Q: The target is an amidohydrolase family protein from Oenococcus oeni: MIIDANIYWLPNEIFVSEEMTNHFLRVVPREYGVYAYQREKNKNEREFVIEKPEGSENLNYFQGDYDLSVQLENMDQAGVDTGVMKLPGCQEWLDLDLCIQFNNQMAETVKKSKGRFRALAVVPPSGDADTLRELKRCIKELHMIGHFL

The starting minibinder is: GFTVDLEISEEDGPSFNSPSSKPSKRLIVRVTAKKDEDETEEELEEKLFKFAVAVFQIASKNYGYDSVLVEVEN

Backbone model:
């Protein structure tokens, strides 16, 4: 059995939902030298360009890369049986509302994977009571294996 | 439980995490897993996933790996 310890995942809605796109761009931590914008990579394919610092592209997020069928096909070609799903570096940027939405969609993706994925919860780094409540929900109700710090 | 047979190898190539991204360096860690007498298959699997996450956190933070595979044998 081969476990991939890190399979990057993002909800498709950050690329196609105006509300979620704008919310995600609002939480980018410009005060820490992180800049982001959305651009069209190809026809009907969007990406987020992530710059750290401004003008220096870092890890960009590409529409379609996180689709379940694409990831399962890639895992099959690589001989990977199961993977641990987590966010690609933006996990520390999200406010609690985005975290809750991402965690719900992660859990749905895990269910649709029929045992091919497990997930790590995403929560804000604050450690306040609301954050801890969300983490408990993710572990107990969404059956996640923990969270990445 | 399981034991770690630490066979570390590195591979260069396209990241299957993000097929549109640049190639990444992969760490491969081999483990032997054997269910304990009072352990369920589900409990053993949970430990293996938590181990895989812990290895990735160390490898990513301290050594710059973008990908970690845990190969489990019995």
């Amino acid at each position: 059995m081969i476990i991939d310890a890190n399979i990057y995942w993002l909800p498709n809605e950050i690329f196609v939902s105006e509300e979620m796109t704008n919310h995600f761009l609002r939480v980018v931590p410009r005060e820490y030298g992180v800049y982001a914008y959305q651009r069209e990579k190809n026809k009907n394919e969007r990406e987020f360009v992530i710059e750290k610092p401004e003008g220096s592209e870092n890890l960009n997020y590409f529409q379609g890369d996180y689709d379940l069928s694409v990831q399962l096909e890639n895992m099959d070609q690589a001989g990977v049986d199961t993977g641990v799903m987590k966010l690609p570096g933006c996990q520390e940027w999200l406010d609690l509302d985005l975290c809750i939405q991402f965690n719900n969609q992660m859990a749905e993706t895990v269910k649709k994977s029929k045992g091919r994925f497990r997930a790590l919860a995403v929560v804000p780094p604050s450690g306040d009571a609301d954050t801890l409540r969300e983490l408990k929900r993710c572990i107990k109700e969404l059956h996640m294996i923990g969270h990445f710090l | 439980g399981f034991t770690v047979d630490l066979e570390i190898s590195e591979e260069d190539g396209p990241s299957f995490n993000s097929p549109s991204s640049k190639p990444s360096k992969r760490l491969i860690v081999r483990v032997t897993a054997k269910k304990d007498e009072d352990e369920t298959e589900e409990e053993l699997e949970e430990k293996l996933f938590k181990f895989a996450v812990a290895v990735f956190q160390i490898a990513s933070k301290n050594y710059g790996y973008d990908s970690v595979l845990v190969e489990v044998e019995n």

A: Every structure and outcome here is a computed prediction, with no binding measurements behind it.

Q: Binder loop residue Asn17 hydrogen-bonds to the backbone of target Asn6 and rests on Ile7. Would p.Asn17Phe tighten or loosen the predicted grip?

A: Neither, likely. Phe17 lies against target Asp65, while binder Ser18 and Pro19 lose their hold on it. The trade seems even, and the start remains the working design.

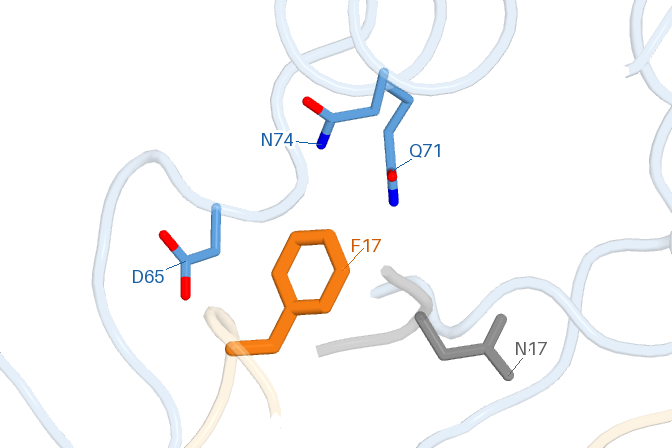
p.Asn17Phe near target Asp65, Gln71 and Asn74, old binder overlaid on the new pose, with the old side chain gray, the new orange and target residues blue. Each close-up shows one of several predicted models, with close polar atoms joined by dashes; the text counts only contacts that most of the models share.

Q: Consider p.Leu48Tyr + p.Gln57Phe + p.Val68Asn. Helical Leu48 grazes target Met1 and Ile3, Gln57 meets Phe148, and strand residue Val68 pairs with Ala5. Does predicted binding rise, fall or hold?

A: It falls sharply, and no reliable pose emerges. Asparagine suits strands poorly, but any of these mutations could be responsible.

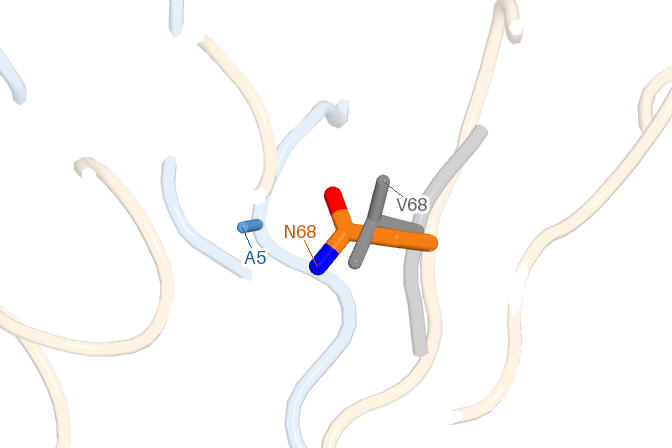
p.Val68Asn beside target Ala5.

Q: Binder strand residue Val72 touches target Met1 and pairs with its backbone. Rate p.Val72Met: helps, hurts or neutral?

A: It hurts in the prediction. Met72 keeps both interactions, but binder Ala52 and Val68 stop packing against target Ala5. The longer side chain may disturb how the strand sits.

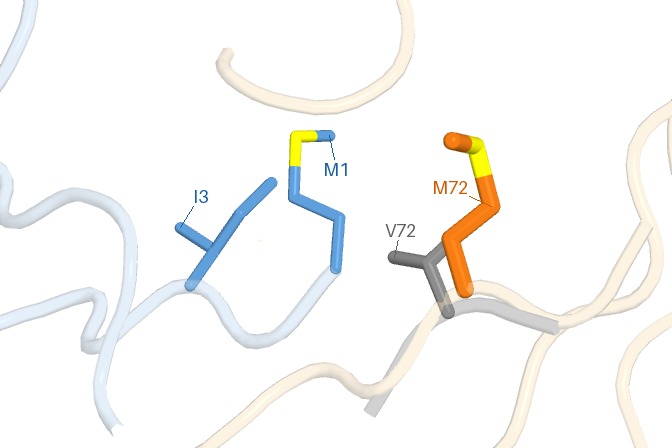
p.Val72Met beside target Met1 and Ile3.

Q: Val70, on the same strand, pairs with the backbone of target Ile3. Is it correct that p.Val70Ser outperforms the working design in predicted binding?

A: No, it underperforms, and its placement is uncertain. Serine can make the same backbone bonds, so valine's branched, nonpolar side chain probably matters for holding the strand in shape.

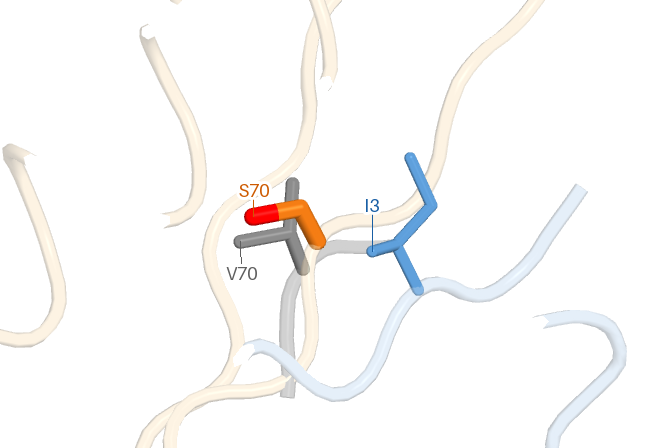
p.Val70Ser beside target Ile3.

Q: Glu46, on the binder's helix, forms a salt bridge with target Arg118. Is p.Glu46Tyr expected to increase affinity?

A: No change is expected. Tyr46 lies against target Ile145 and hydrogen-bonds to its backbone, apparently making up for the lost bridge. The working design stays.

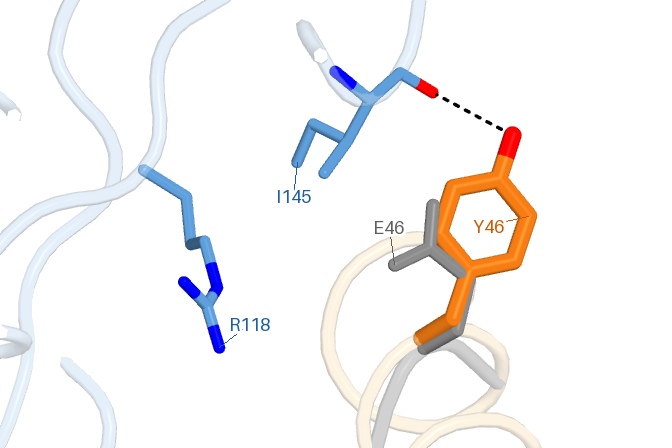
p.Glu46Tyr with target Arg118 and Ile145.

Q: Binder loop residue Ser20 touches target Phe62 and hydrogen-bonds to Asp65. Would p.Ser20Tyr tighten or loosen the modelled grip?

A: Tighten it, and this becomes the working design. Tyr20 settles on target Leu59, while binder Phe16 gains Ile7 and Phe56 gains Ala5. The added nonpolar contact seems to outweigh the hydrogen bonds lost at Asp65.

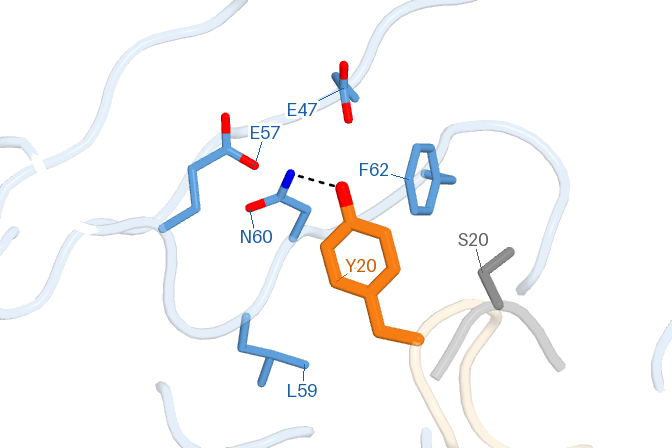
p.Ser20Tyr near target Glu57, Leu59, Asn60 and Phe62, old binder overlaid on the new pose.

Q: Consider p.Gln57Leu + p.Leu69Phe. Gln57 rests on target Phe148, and strand residue Leu69 on Ile2 and Asp4. What happens to predicted binding?

A: It is preserved, though the pose shifts. Phe69 also reaches target Val80, but Leu57 and binder Phe56 both lose Phe148. Gains and losses may cancel, and neither mutation is kept.

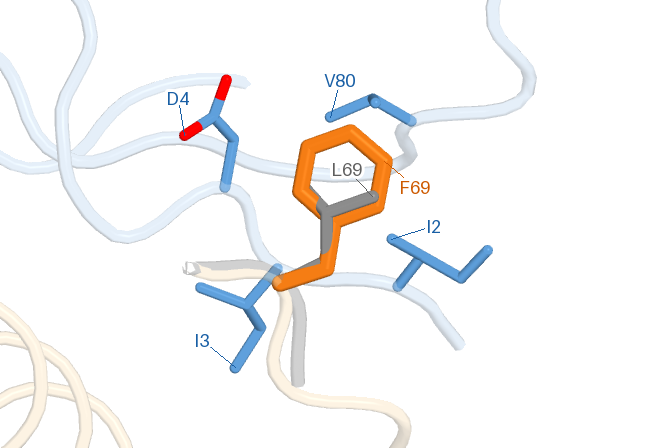
p.Leu69Phe among target Ile2, Ile3, Asp4 and Val80.

Q: Binder loop residue Ser18 now only brushes target Tyr8. How does p.Ser18Pro rate?

A: Neutral, by prediction. Pro18 nestles against target Asp65 and Tyr66, and binder Tyr20 bonds to Asn74, but binder Phe16 loses Ile7 and Asn74. The loop seems to exchange contacts evenly, and the working design stands.

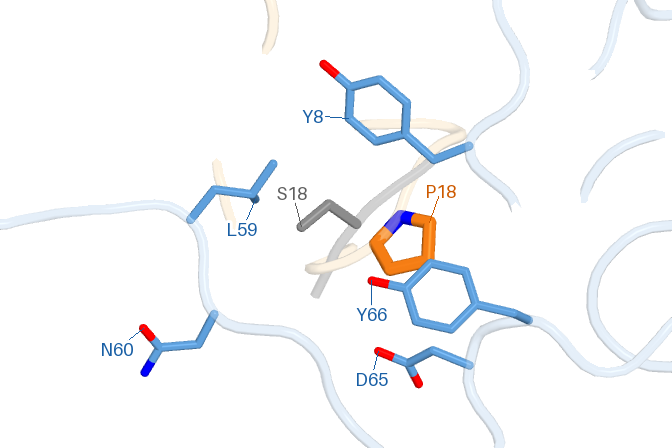
p.Ser18Pro near target Tyr8, Asp65 and Tyr66.

Q: Binder Leu48 makes only glancing contact with target Met1 and Ile3. Does p.Leu48Trp outperform the working design in predicted binding?

A: No, it underperforms. Trp48 just skims Ile3, while binder Leu69 loses target Ile2 and Val72 stops packing on Met1. The bulky ring may crowd the paired strands.

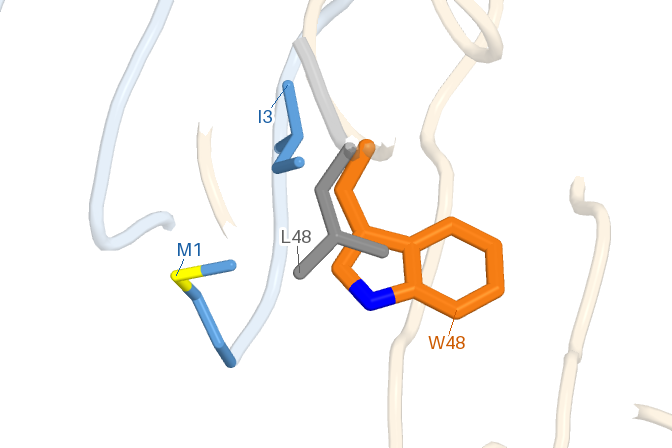
p.Leu48Trp beside target Met1 and Ile3.

Q: Asp66, in the loop before the binder's pairing strand, now has slight contact with target Asn6. Is p.Asp66Glu expected to increase affinity?

A: No, a decrease is expected. Glu66 touches Asn6 just as lightly, so the contacts offer no explanation. The shorter aspartate may better support the loop's shape.

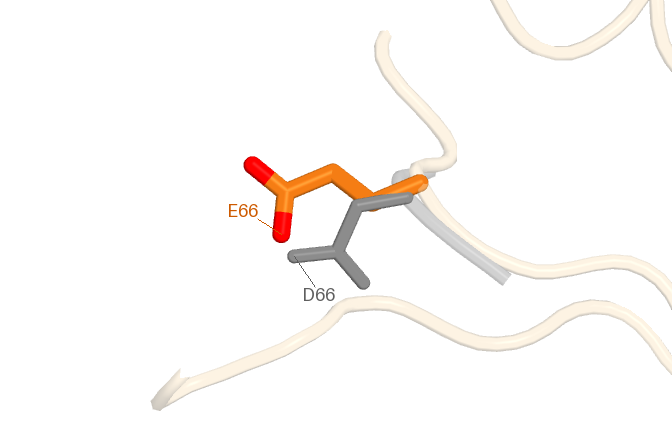
p.Asp66Glu, with no target residue close enough to draw.

Q: Phe56, on the binder's helix, sits among target Ala5, Asn6, Lys86 and Phe148. Would p.Phe56Ile tighten or loosen the predicted grip?

A: Loosen it greatly, leaving no dependable pose. Isoleucine is also hydrophobic, but probably cannot fill the space that the broad, flat ring spans.

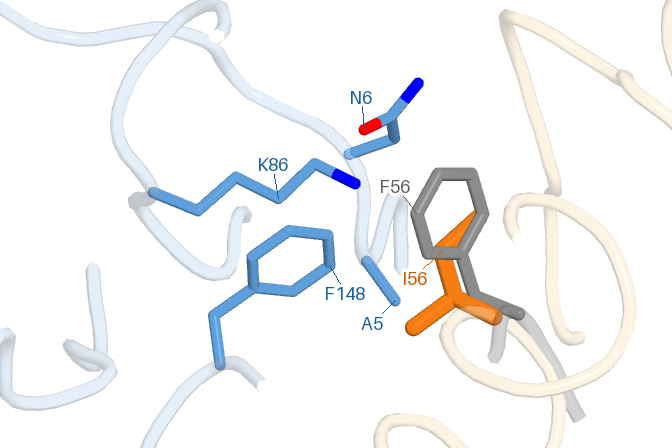
p.Phe56Ile among target Ala5, Asn6, Lys86 and Phe148.

Q: Consider p.Phe49Glu. This helical phenylalanine covers target Ile3, Thr82, Val84, Arg118 and Ile145. Does it raise, lower or preserve predicted binding?

A: Preserves it. Glu49 gives up Val84 and Ile145 but forms a salt bridge with Arg118, while binder Glu46 and Lys50 take over Ile145. Pairing with arginine probably offsets the lost ring. The mutation is not kept.

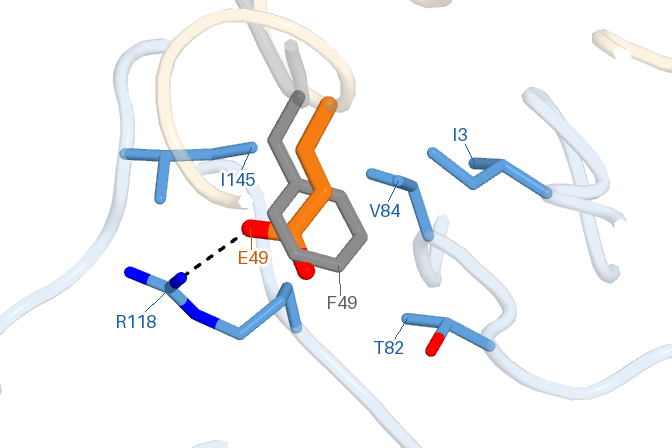
p.Phe49Glu among target Ile3, Thr82, Val84, Arg118 and Ile145.

Q: Ser18 brushes target Tyr8, and binder strand residue Glu71 lies on Ile2. Does p.Ser18Pro + p.Glu71Lys help, hurt or make no difference?

A: It helps in the prediction, and both join the working design. Pro18 again meets target Asp65 and Tyr66, Lys71 stays on Ile2, and binder Ser67 gains a hydrogen bond to Asp4. Proline alone was neutral, which points to lysine, by itself or with proline. Positive charge may suit a target strand carrying Asp4, though no salt bridge appears there.

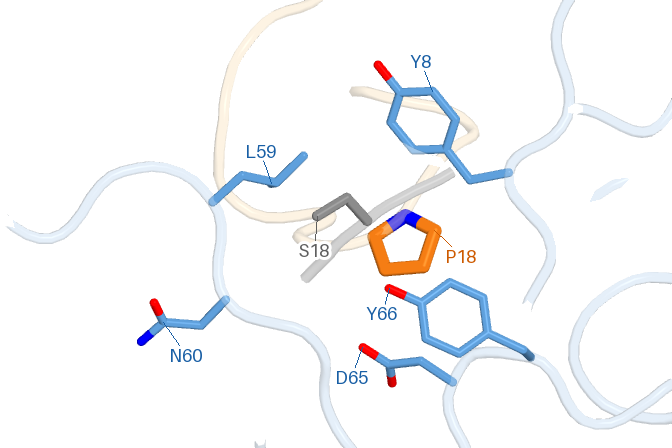
p.Ser18Pro near target Tyr8, Asp65 and Tyr66.

Q: Binder Asn17 now hydrogen-bonds to the backbone of target Asn6 and Tyr8, and leans on Ile7 and Tyr8. Does p.Asn17Gly outperform the working design?

A: Yes, it is predicted to bind better and is carried forward. Gly17 hardly meets Ile7, but binder Tyr20 gains packing on target Asp65 and Val70 while losing its hydrogen bond to Asn74. Glycine may let the loop bend in ways that neither asparagine nor phenylalanine allows.

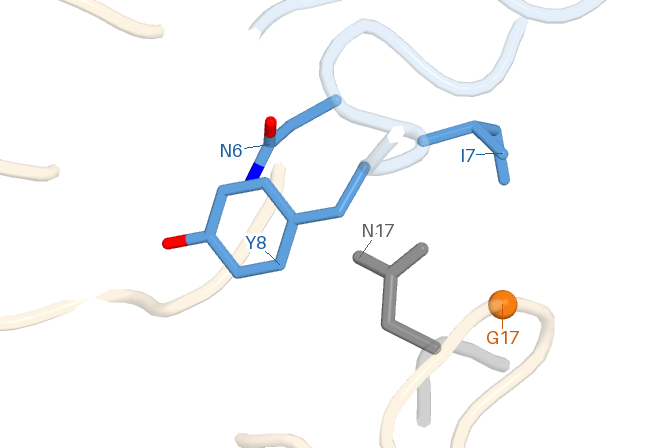
p.Asn17Gly beside target Asn6, Ile7 and Tyr8.

Q: Binder Pro18 rests on target Asp65 and Tyr66, and Gln57 on Phe148. Is p.Pro18Ala + p.Gln57Pro expected to increase affinity?

A: No, a large decrease is expected. Ala18 moves to target Tyr8, Pro57 has no lasting contact, and binder Tyr20 loses Asp65, Val70 and Asn74. The loop may slacken and proline may distort the helix, but these effects cannot be separated.

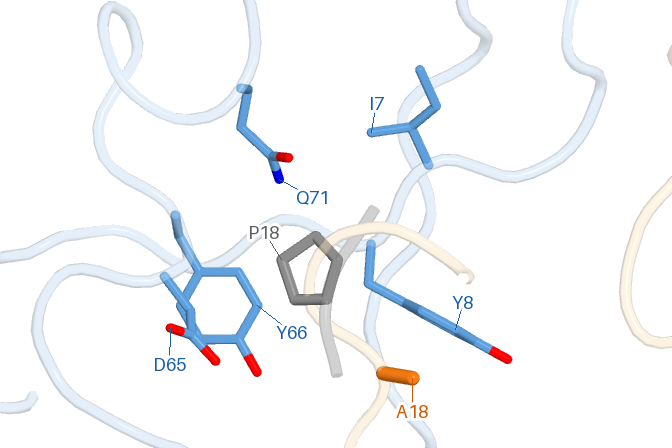
p.Pro18Ala near target Tyr8, Asp65 and Tyr66.

Q: Binder Phe16 touches target Ala78 and Val80, helical Glu45 has no stable partner, and Phe49 covers Ile3, Thr82, Arg118 and Ile145. Would p.Phe16Ile + p.Glu45Phe + p.Phe49Leu tighten or loosen the modelled grip?

A: Tighten it, and all enter the working design. Ile16 adds target Met75, Phe45 covers Met1, Ile3 and Thr82, and Leu49 keeps Ile3, Arg118 and Ile145. Binder Glu42 also gains a salt bridge to Arg118. Placing the ring a helical turn earlier may cover this largely nonpolar patch better, though no mutation can be credited individually.

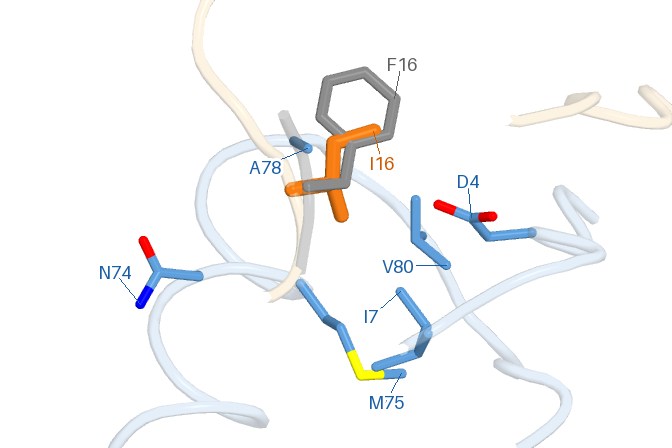
p.Phe16Ile near target Met75, Ala78 and Val80.

Q: Consider p.Pro18Ser + p.Val68Tyr. Pro18 sits on target Asp65 and Tyr66, and Val68 pairs with Ala5. Does predicted binding rise, fall or hold?

A: It falls steeply. Tyr68 keeps the pairing and packs against Ala5, but Ser18 only skims Tyr8 and Asp65, and binder Tyr20 loses Asp65 and Val70. This echoes the previous removal of Pro18, suggesting that it now braces the loop, although tyrosine's bulk could also contribute.

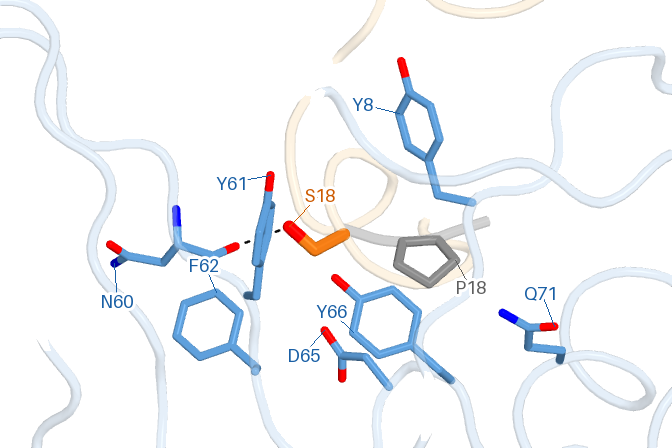
p.Pro18Ser near target Tyr8, Asp65 and Tyr66.

Q: Binder Glu42 bridges to target Arg118, Gln57 meets Phe148, and Val70 pairs with Ile3. Rate p.Glu42Trp + p.Gln57Thr + p.Val70Lys.

A: It hurts badly in the prediction, with no trustworthy pose. Losing Val70 is a plausible cause, given the serine result, but the mutations also remove a salt bridge and put a branched residue in the helix.

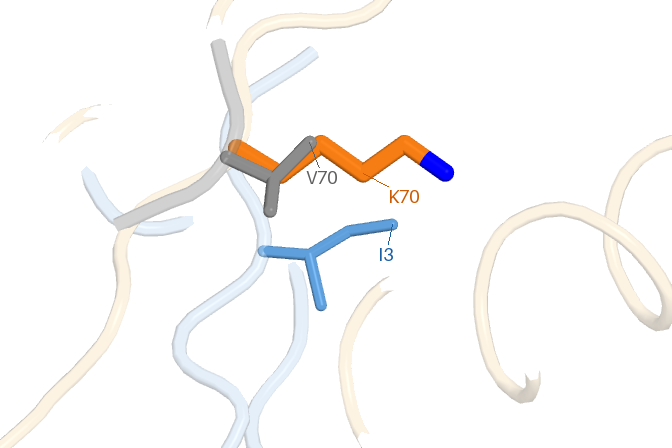
p.Val70Lys beside target Ile3.

Q: Which design comes out best overall?

A: The working design, with p.Phe16Ile + p.Asn17Gly + p.Ser18Pro + p.Ser20Tyr + p.Glu45Phe + p.Phe49Leu + p.Glu71Lys. It is predicted to bind far better than the start, with a confidently modelled interface.

Its sequence is: GFTVDLEISEEDGPSIGPPYSKPSKRLIVRVTAKKDEDETEEELFEKLLKFAVAVFQIASKNYGYDSVLVKVEN

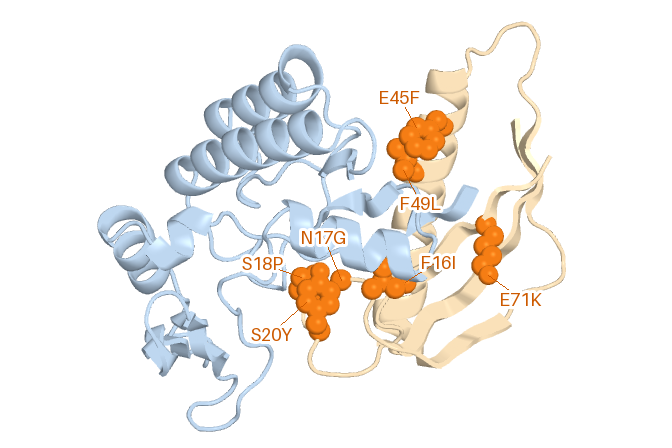
The final complex, target pale blue and binder pale orange, with side chains that differ from the start as orange spheres.

Q: What does this target want from a binder?

A: The predictions favor a strand whose Val68, Val70 and Val72 pair with the backbone of target Ala5, Ile3 and Met1. Valine suits these positions, and lysine seems preferable to glutamate at binder position 71.

On the helix, they favor aromatic Phe56 against target Ala5, Asn6 and Lys86, with nonpolar Phe45, Leu49 and Val53 over the patch around Ile3, Val84 and Ile145. Glu42 and Glu46 complement target Arg118, though positions 46 and 49 each tolerate quite different chemistry.

In the loop, they favor nonpolar Ile16 near target Met75 and Val80, then flexible Gly17 and rigid Pro18, with Tyr20 against Asp65, Val70 and Asn74.

They disfavor isoleucine at binder position 56, tryptophan at 48, glutamate at 66, serine at 70 and methionine at 72. Replacing Val68 or the established Pro18, or putting proline in the helix, also looks risky, though those mutations appear only in combinations.